Side-chain preferences of a minibinder against an Rrf2 family regulator

A proline set within a helix marks the largely hydrophobic site on the target, an Rrf2 family transcriptional regulator from Alphaproteobacteria. The binder is a 70-residue minibinder with two helices. Structures and binding outcomes alike come from prediction, and nothing here is measured.

Target sequence: MVAVHALSVIARRADGGPVCSTIVAESVNTNPVVIRRLMRDLERASLVASVTGRAGGFKLSRHAGRITLADIYKAVEDESIFRMHKTDPKHKCPIGAAVIKVVAEPLRGAEQALERALAATTLDDIASQIS

Starting binder: SMRMQIQRIGKRFERQLLREIRPAIRRQTRRQAAKVKGLSRKEKRELAQFLTDVAMDIATPKVKAKFKKL

Co-folded model of the target and the binder:
């Protein structure tokens, strides 16, 4: 939720002006280095744009109602949920490995449902719930 | 605080996501169980439920981990 929090700070700026990374880091309560890396990823994905100068910072590249949680997720994560990693039981137990193969298709169904749900929720939907 | 409100909204949304993926998993596991020859209707239901529970046990921590990165 760090990315959604950072973008919500920017989206809620009353005058629509840029927000510096220090303000974002203070709101999220995390290391400014983490926020700078996050802003780079978001800029690379065209979700934010940097504004130079003394009053500079970051602005949304488009209205918060046109940024989905799927867009944000893709910007900060590049690995499929179906990618089985080393902690899965497939190498340690023949029965566990066989069960994993059987449930691969149901897990694909879960990932598709997750993506649809993320795509159906906008940054504006989240930011509007903040008092 | 804004951070506490985002955490509360995030937890609600995470629970909603898990509720939405369970029917998708169950739909697929029911299809798989229906194809197994030699099982009664009761046995097919029990197999589908077992596979659903296994798939949810795998999916739940992955969904939670991905949601933290959001």
């Amino acid at each position: 939720m760090v990315a959604v929090h950072a973008l919500s700070v920017i989206a809620r700026r009353a005058d629509g002006g840029p927000v510096c990374s220090t303000i974002v880091a203070e709101s999220v309560n995390t290391n400014p280095v983490v926020i700078r890396r996050l802003m780079r990823d978001l800029e690379r994905a065209s979700l934010v744009a940097s504004v130079t100068g003394r009053a500079g910072g970051f602005k949304l590249s488009r209205h918060a109602g046109r940024i989905t949680l799927a867009d944000i997720y893709k910007a900060v994560e590049d690995e499929s949920i179906f990618r089985m990693h080393k902690t899965d039981p497939k190498h340690k137990c023949p029965i566990g490995a066989a069960v994993i193969k059987v449930v691969a298709e149901p897990l694909r169904g879960a990932e598709q449902a997750l993506e649809r749900a993320l795509a159906a929720t906008t940054l504006d939907d989240i930011a509007s719930q903040i008092s | 605080s804004m951070r506490m409100q985002i955490q509360r909204i995030g937890k609600r949304f995470e629970r909603q996501l898990l509720r939405e993926i369970r029917p998708a998993i169950r739909r697929q596991t029911r299809r798989q169980a229906a194809k197994v020859k030699g099982l009664s209707r009761k046995e097919k239901r029990e197999l589908a439920q077992f596979l659903t529970d296994v798939a949810m046990d795998i999916a739940t921590p992955k969904v939670k981990a991905k949601f933290k990165k959001l």

Each trial is compared with the parent sequence, the best design up to that point. In the first, introducing I25->V + A55->L lowers the predicted affinity. In binder helix 1, the shorter V25 keeps target A110 but loses the proline, P106. In helix 2, L55 reaches beyond target V103 to P106 and L107, while binder Q32 loses its hydrogen bond to the target V102 backbone, and binder L51 and V54 lose their packing. Leucine may wedge the surfaces apart, although neither mutation is tested alone.

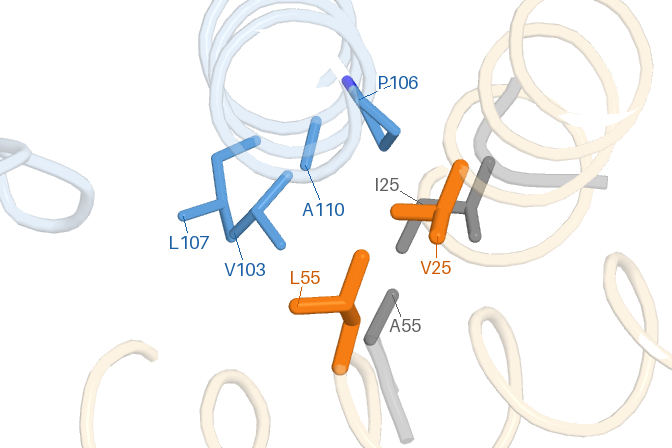
I25->V + A55->L near target V103, P106, L107 and A110, with old side chains gray, new ones orange and target residues blue. Here and below, any dashes link polar atoms that lie close in one sampled model; the text follows the consensus of the predictions, so the two can differ.

The next trial evaluates E20->Q, which is predicted to bind about as strongly as the parent sequence. Either side chain only grazes target A113 and A117 from helix 1, so the charge seems to matter little. E20 stays.

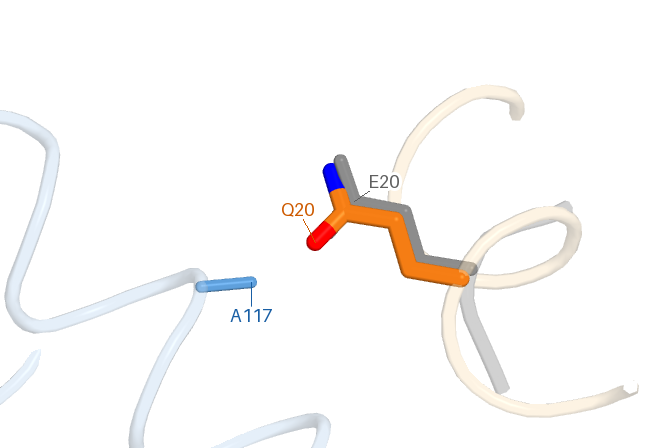
E20->Q beside target A117.

The binder with Q28->I is expected to bind more avidly than the parent sequence. Glutamine at this helix 1 position rests on target P106, whereas isoleucine covers both P106 and E105, and binder R31 gains a salt bridge to that glutamate. A branched hydrocarbon plausibly suits the proline ring and the aliphatic stem of E105. The mutation is carried forward.

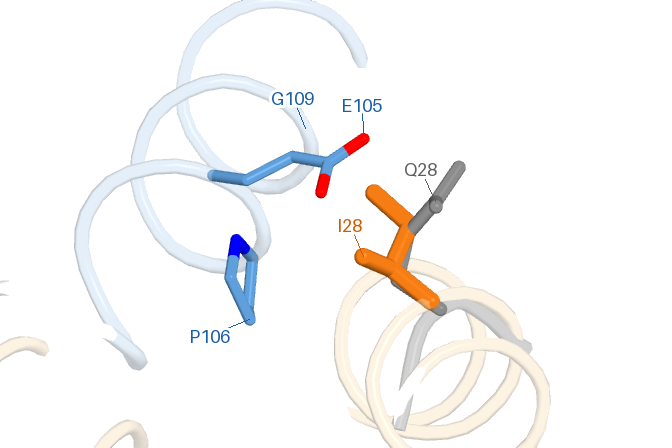
Q28->I with target E105, P106 and G109.

The R31->Y variant's computed affinity is roughly maintained. Tyrosine gives up the salt bridge from helix 1 to target E105 and finds no stable partner, which suggests that the preceding gain owes more to packing than to the ion pair. R31 remains.

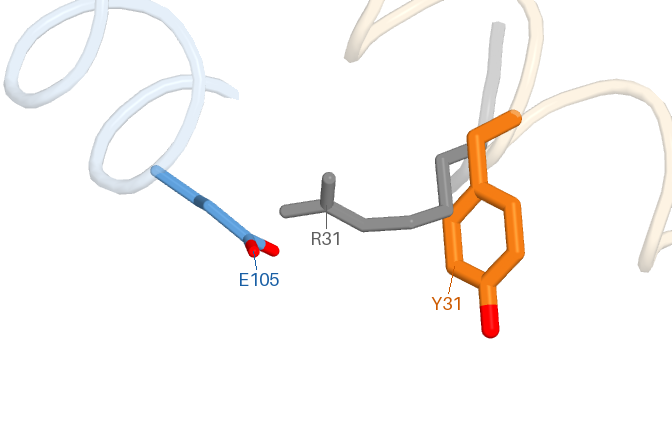
R31->Y near target E105.

When L17->P + I25->A is introduced, predicted binding is greatly weakened. In the parent sequence, L17 lies against target L114, and I25 against target P106 and A110. The variant cannot be placed reliably on the target, so its contacts are unknown. Proline lacks a backbone amide hydrogen and may disrupt helix 1, while alanine removes hydrophobic surface, but their effects cannot be separated.

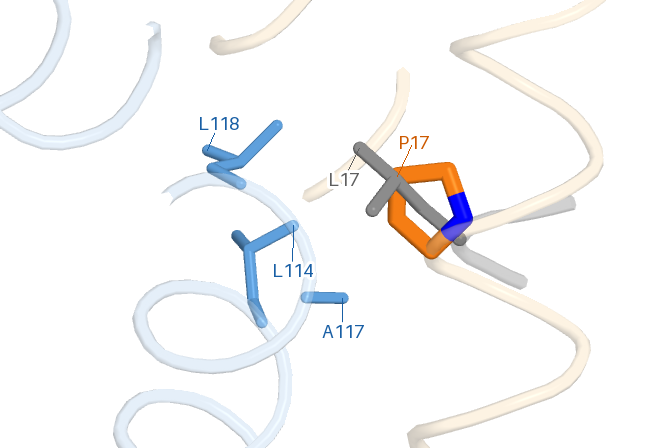
L17->P with target L114, A117 and L118.

Relative to the parent sequence, M2->P + K68->A is predicted to bind worse. At the start of helix 1, M2 spreads over target H5, S8, V9 and I130, whereas proline only brushes I130. Binder Q5 loses a hydrogen bond to target S131, although binder R3 gains one to the target E26 backbone. In helix 2, A68 preserves the backbone bond to target M1, making the loss of methionine the likelier cause.

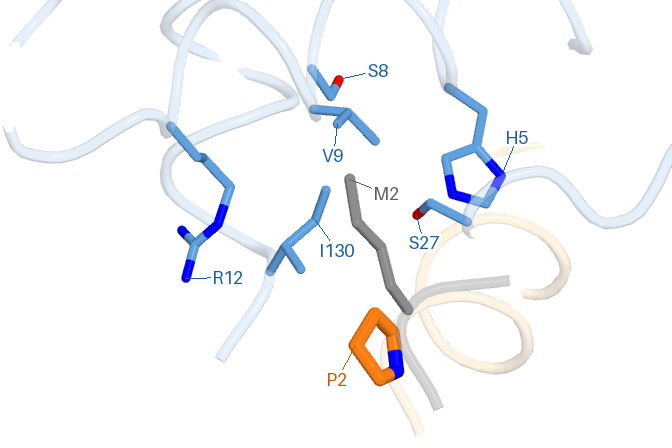
M2->P among target H5, S8, V9 and I130.

Introducing I6->L + A59->I keeps the predicted affinity about level. In helix 1, L6 retains target H5 and I130 but loses M1, while position 59 in helix 2 moves from target F82 to A110. Binder F13 and A55 gain contacts as M2 and R3 lose some, so the changes may offset each other. Neither mutation is kept.

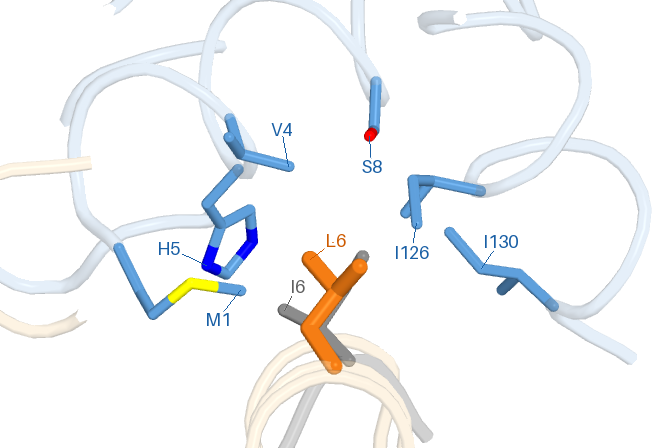
I6->L near target M1, H5 and I130.

With K62->H, the binder is modelled to bind about as strongly as the parent sequence. From helix 2, lysine lies along target I81 and F82, whereas histidine reaches only I81. This contact with F82 appears dispensable, and K62 stays.

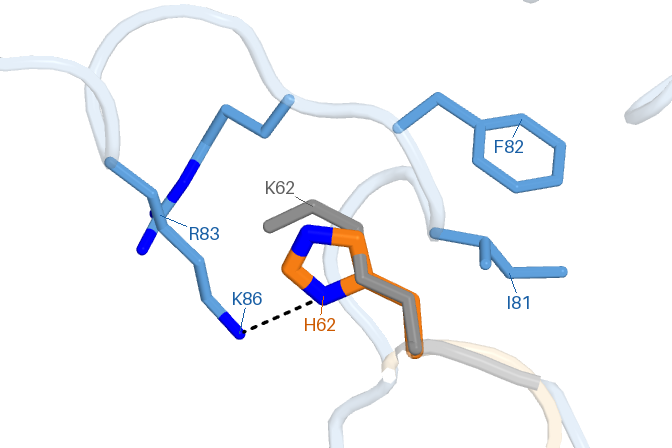
K62->H beside target I81 and F82.

The binder with F13->L + L17->A is expected to bind more avidly than the parent sequence. In helix 1, F13 sits against target L69, L118 and T121, and L17 against target L114. Their replacements make only glancing contact, L13 with target L69, T121 and I126, and A17 with L114. Binder L70 gains target M1, while binder Q5, K62 and F67 lose some packing. These contacts do not explain the gain, and neither mutation can be credited alone. Both are carried forward.

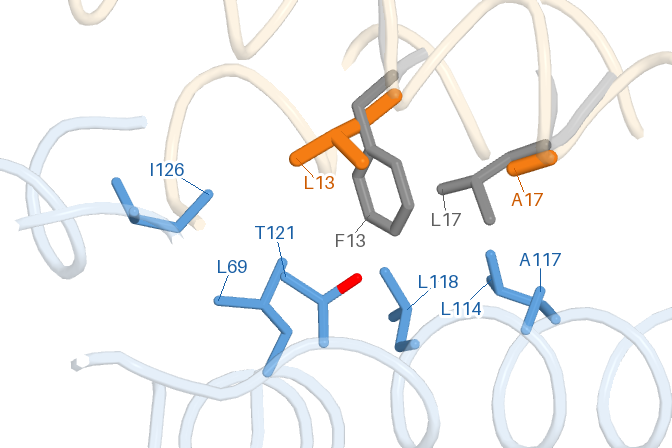
F13->L + L17->A with target L69, L114, L118 and T121.

The R31->N variant's predicted affinity is essentially maintained. Short, neutral asparagine cannot form the salt bridge to target E105 and makes no lasting contact, while binder F50 picks up target V99. The parent sequence is unchanged.

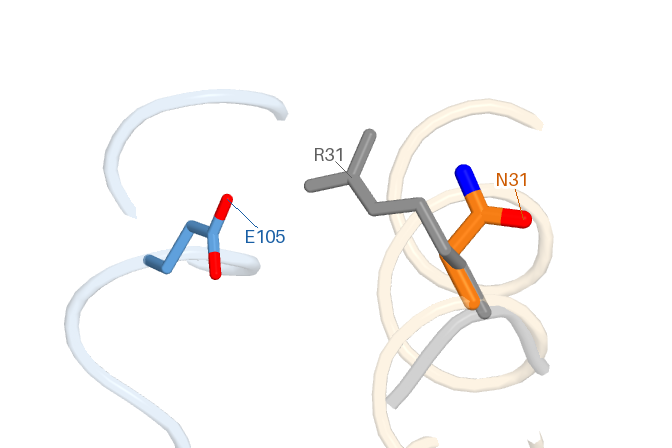
R31->N near target E105.

When R31->K is introduced, modelled binding is left essentially unchanged. Lysine keeps the positive charge but does not hold target E105. R31 stays, although the tolerance of tyrosine, asparagine and lysine implies that its salt bridge adds little, as is common for ion pairs exposed to water.

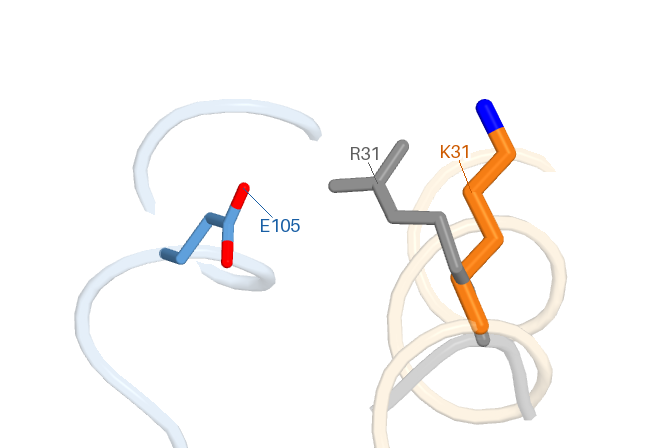
R31->K near target E105.

Relative to the parent sequence, K66->L is predicted to bind better. Lysine at this helix 2 position contacts target Y73 and I81, and leucine keeps both and adds L114. Binder L13, K62 and F67 gain packing against target T121, F82 and L118, respectively, while binder L70 loses it with target M1 and V4. Leucine probably fits this nonpolar patch without the cost of partly burying a charge. It joins the parent sequence.

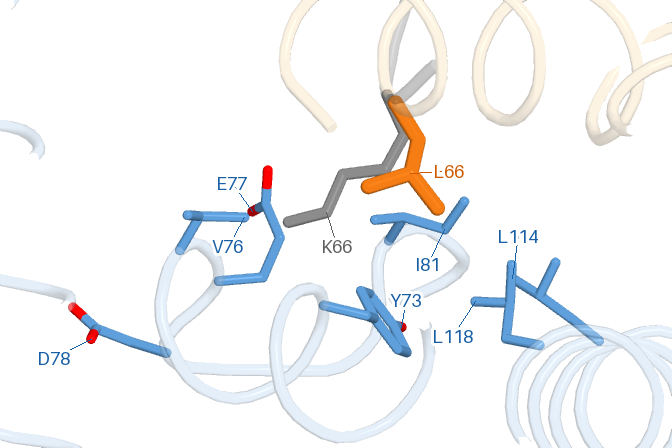
K66->L among target Y73, I81, L114 and L118.

Introducing I6->T leaves the computed affinity about the same. Like leucine at this position, threonine holds target H5 and I130 and loses M1, while binder Q5 regains packing with target S131. The position thus appears to accept a smaller, more polar residue. I6 is retained.

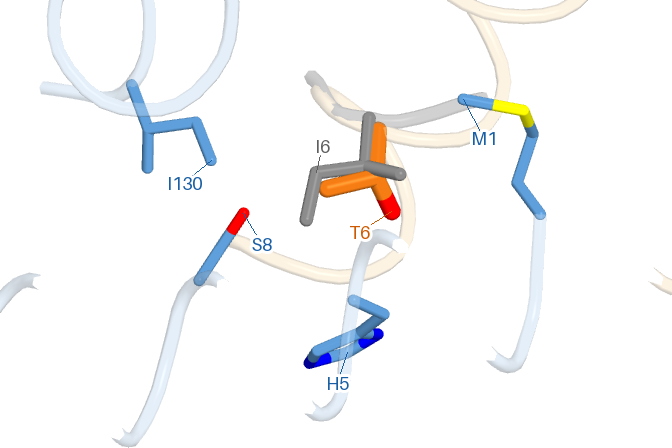
I6->T with target M1, H5, S8 and I130.

Evaluated next, F67->Y is predicted to bind about as strongly as the parent sequence. Near the end of helix 2, both residues contact target L118 and make a backbone hydrogen bond with target M1. Binder I58 gains target M84 as binder L13 loses T121. The added hydroxyl finds no evident partner, and F67 stays.

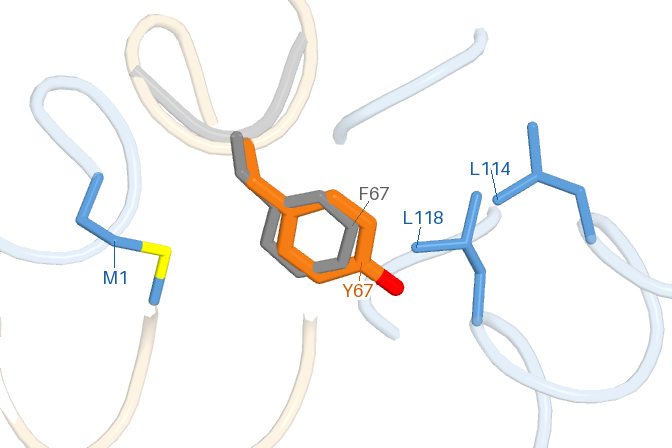
F67->Y near target M1, L114 and L118.

The binder with L51->V is expected to bind about as avidly as the parent sequence. Valine still reaches target V102 from helix 2, so the smaller aliphatic side chain seems sufficient. The mutation is not adopted.

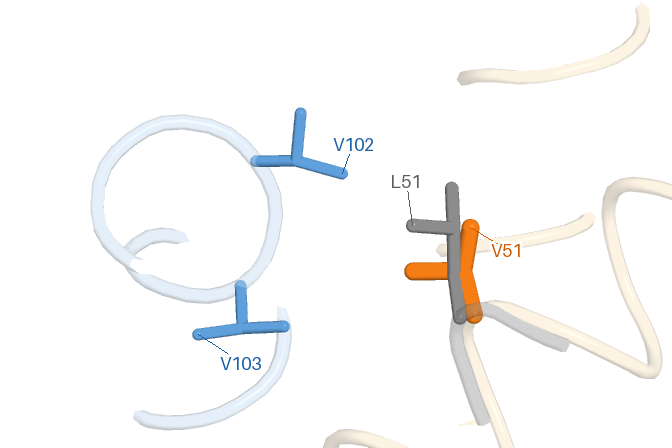
L51->V beside target V102 and V103.

When L70->F is introduced, predicted binding is weakened. The binder's terminal leucine rests on target I72 and Y73 and makes backbone hydrogen bonds with A3 and V4. Phenylalanine adds packing with target V4, L69 and L118 and a backbone bond to V2. However, binder K68 and K69 lose their backbone bonds to target V2 and A3, and binder L13 loses target T121. The larger ring may settle in at the expense of the neighboring backbone pairing. L70 stays.

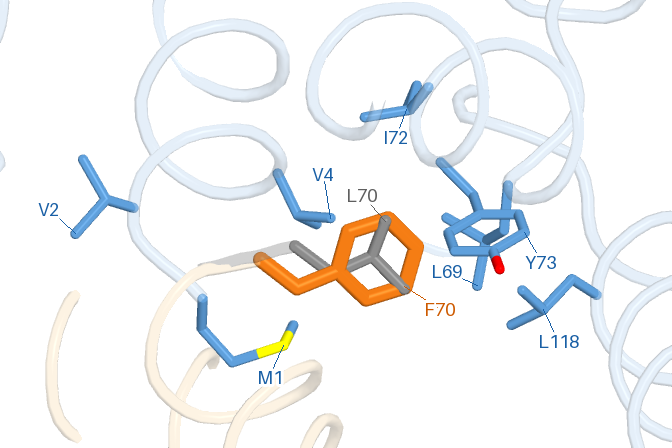
L70->F among target V4, L69, I72, Y73 and L118.

The best design overall carries F13->L + L17->A + Q28->I + K66->L. It is predicted to bind far better than the starting binder, through a confidently modelled interface.

Final binder: SMRMQIQRIGKRLERQALREIRPAIRRITRRQAAKVKGLSRKEKRELAQFLTDVAMDIATPKVKALFKKL

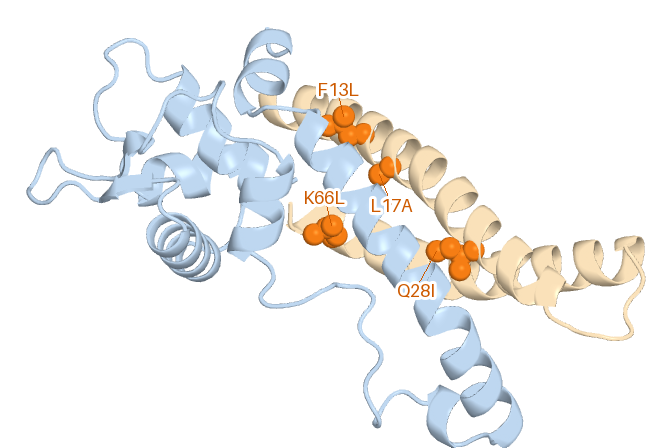
The final complex, with the target pale blue, the binder pale orange and the side chains of F13->L + L17->A + Q28->I + K66->L as orange spheres.

For this target, the predictions favor aliphatic side chains at binder position 28, against target E105 and P106, and at position 66, against target Y73, I81 and L114, together with the smaller pair of L13 and A17. The favored interface also keeps binder M2 on the target's first helix, I25 on target P106 and A110, a small A55 against target V103, and Q32 bonded to the target V102 backbone. Binder residues 67 to 70 pair through their backbone with target M1 to V4, and leucine is preferred to phenylalanine at position 70. Binder positions 6, 20, 31, 51, 59, 62 and 67 tolerate the substitutions tried without clear gain. The predictions disfavor both combinations that put proline in helix 1, as well as shortening I25 while enlarging A55, and they do not reward added contacts for their own sake.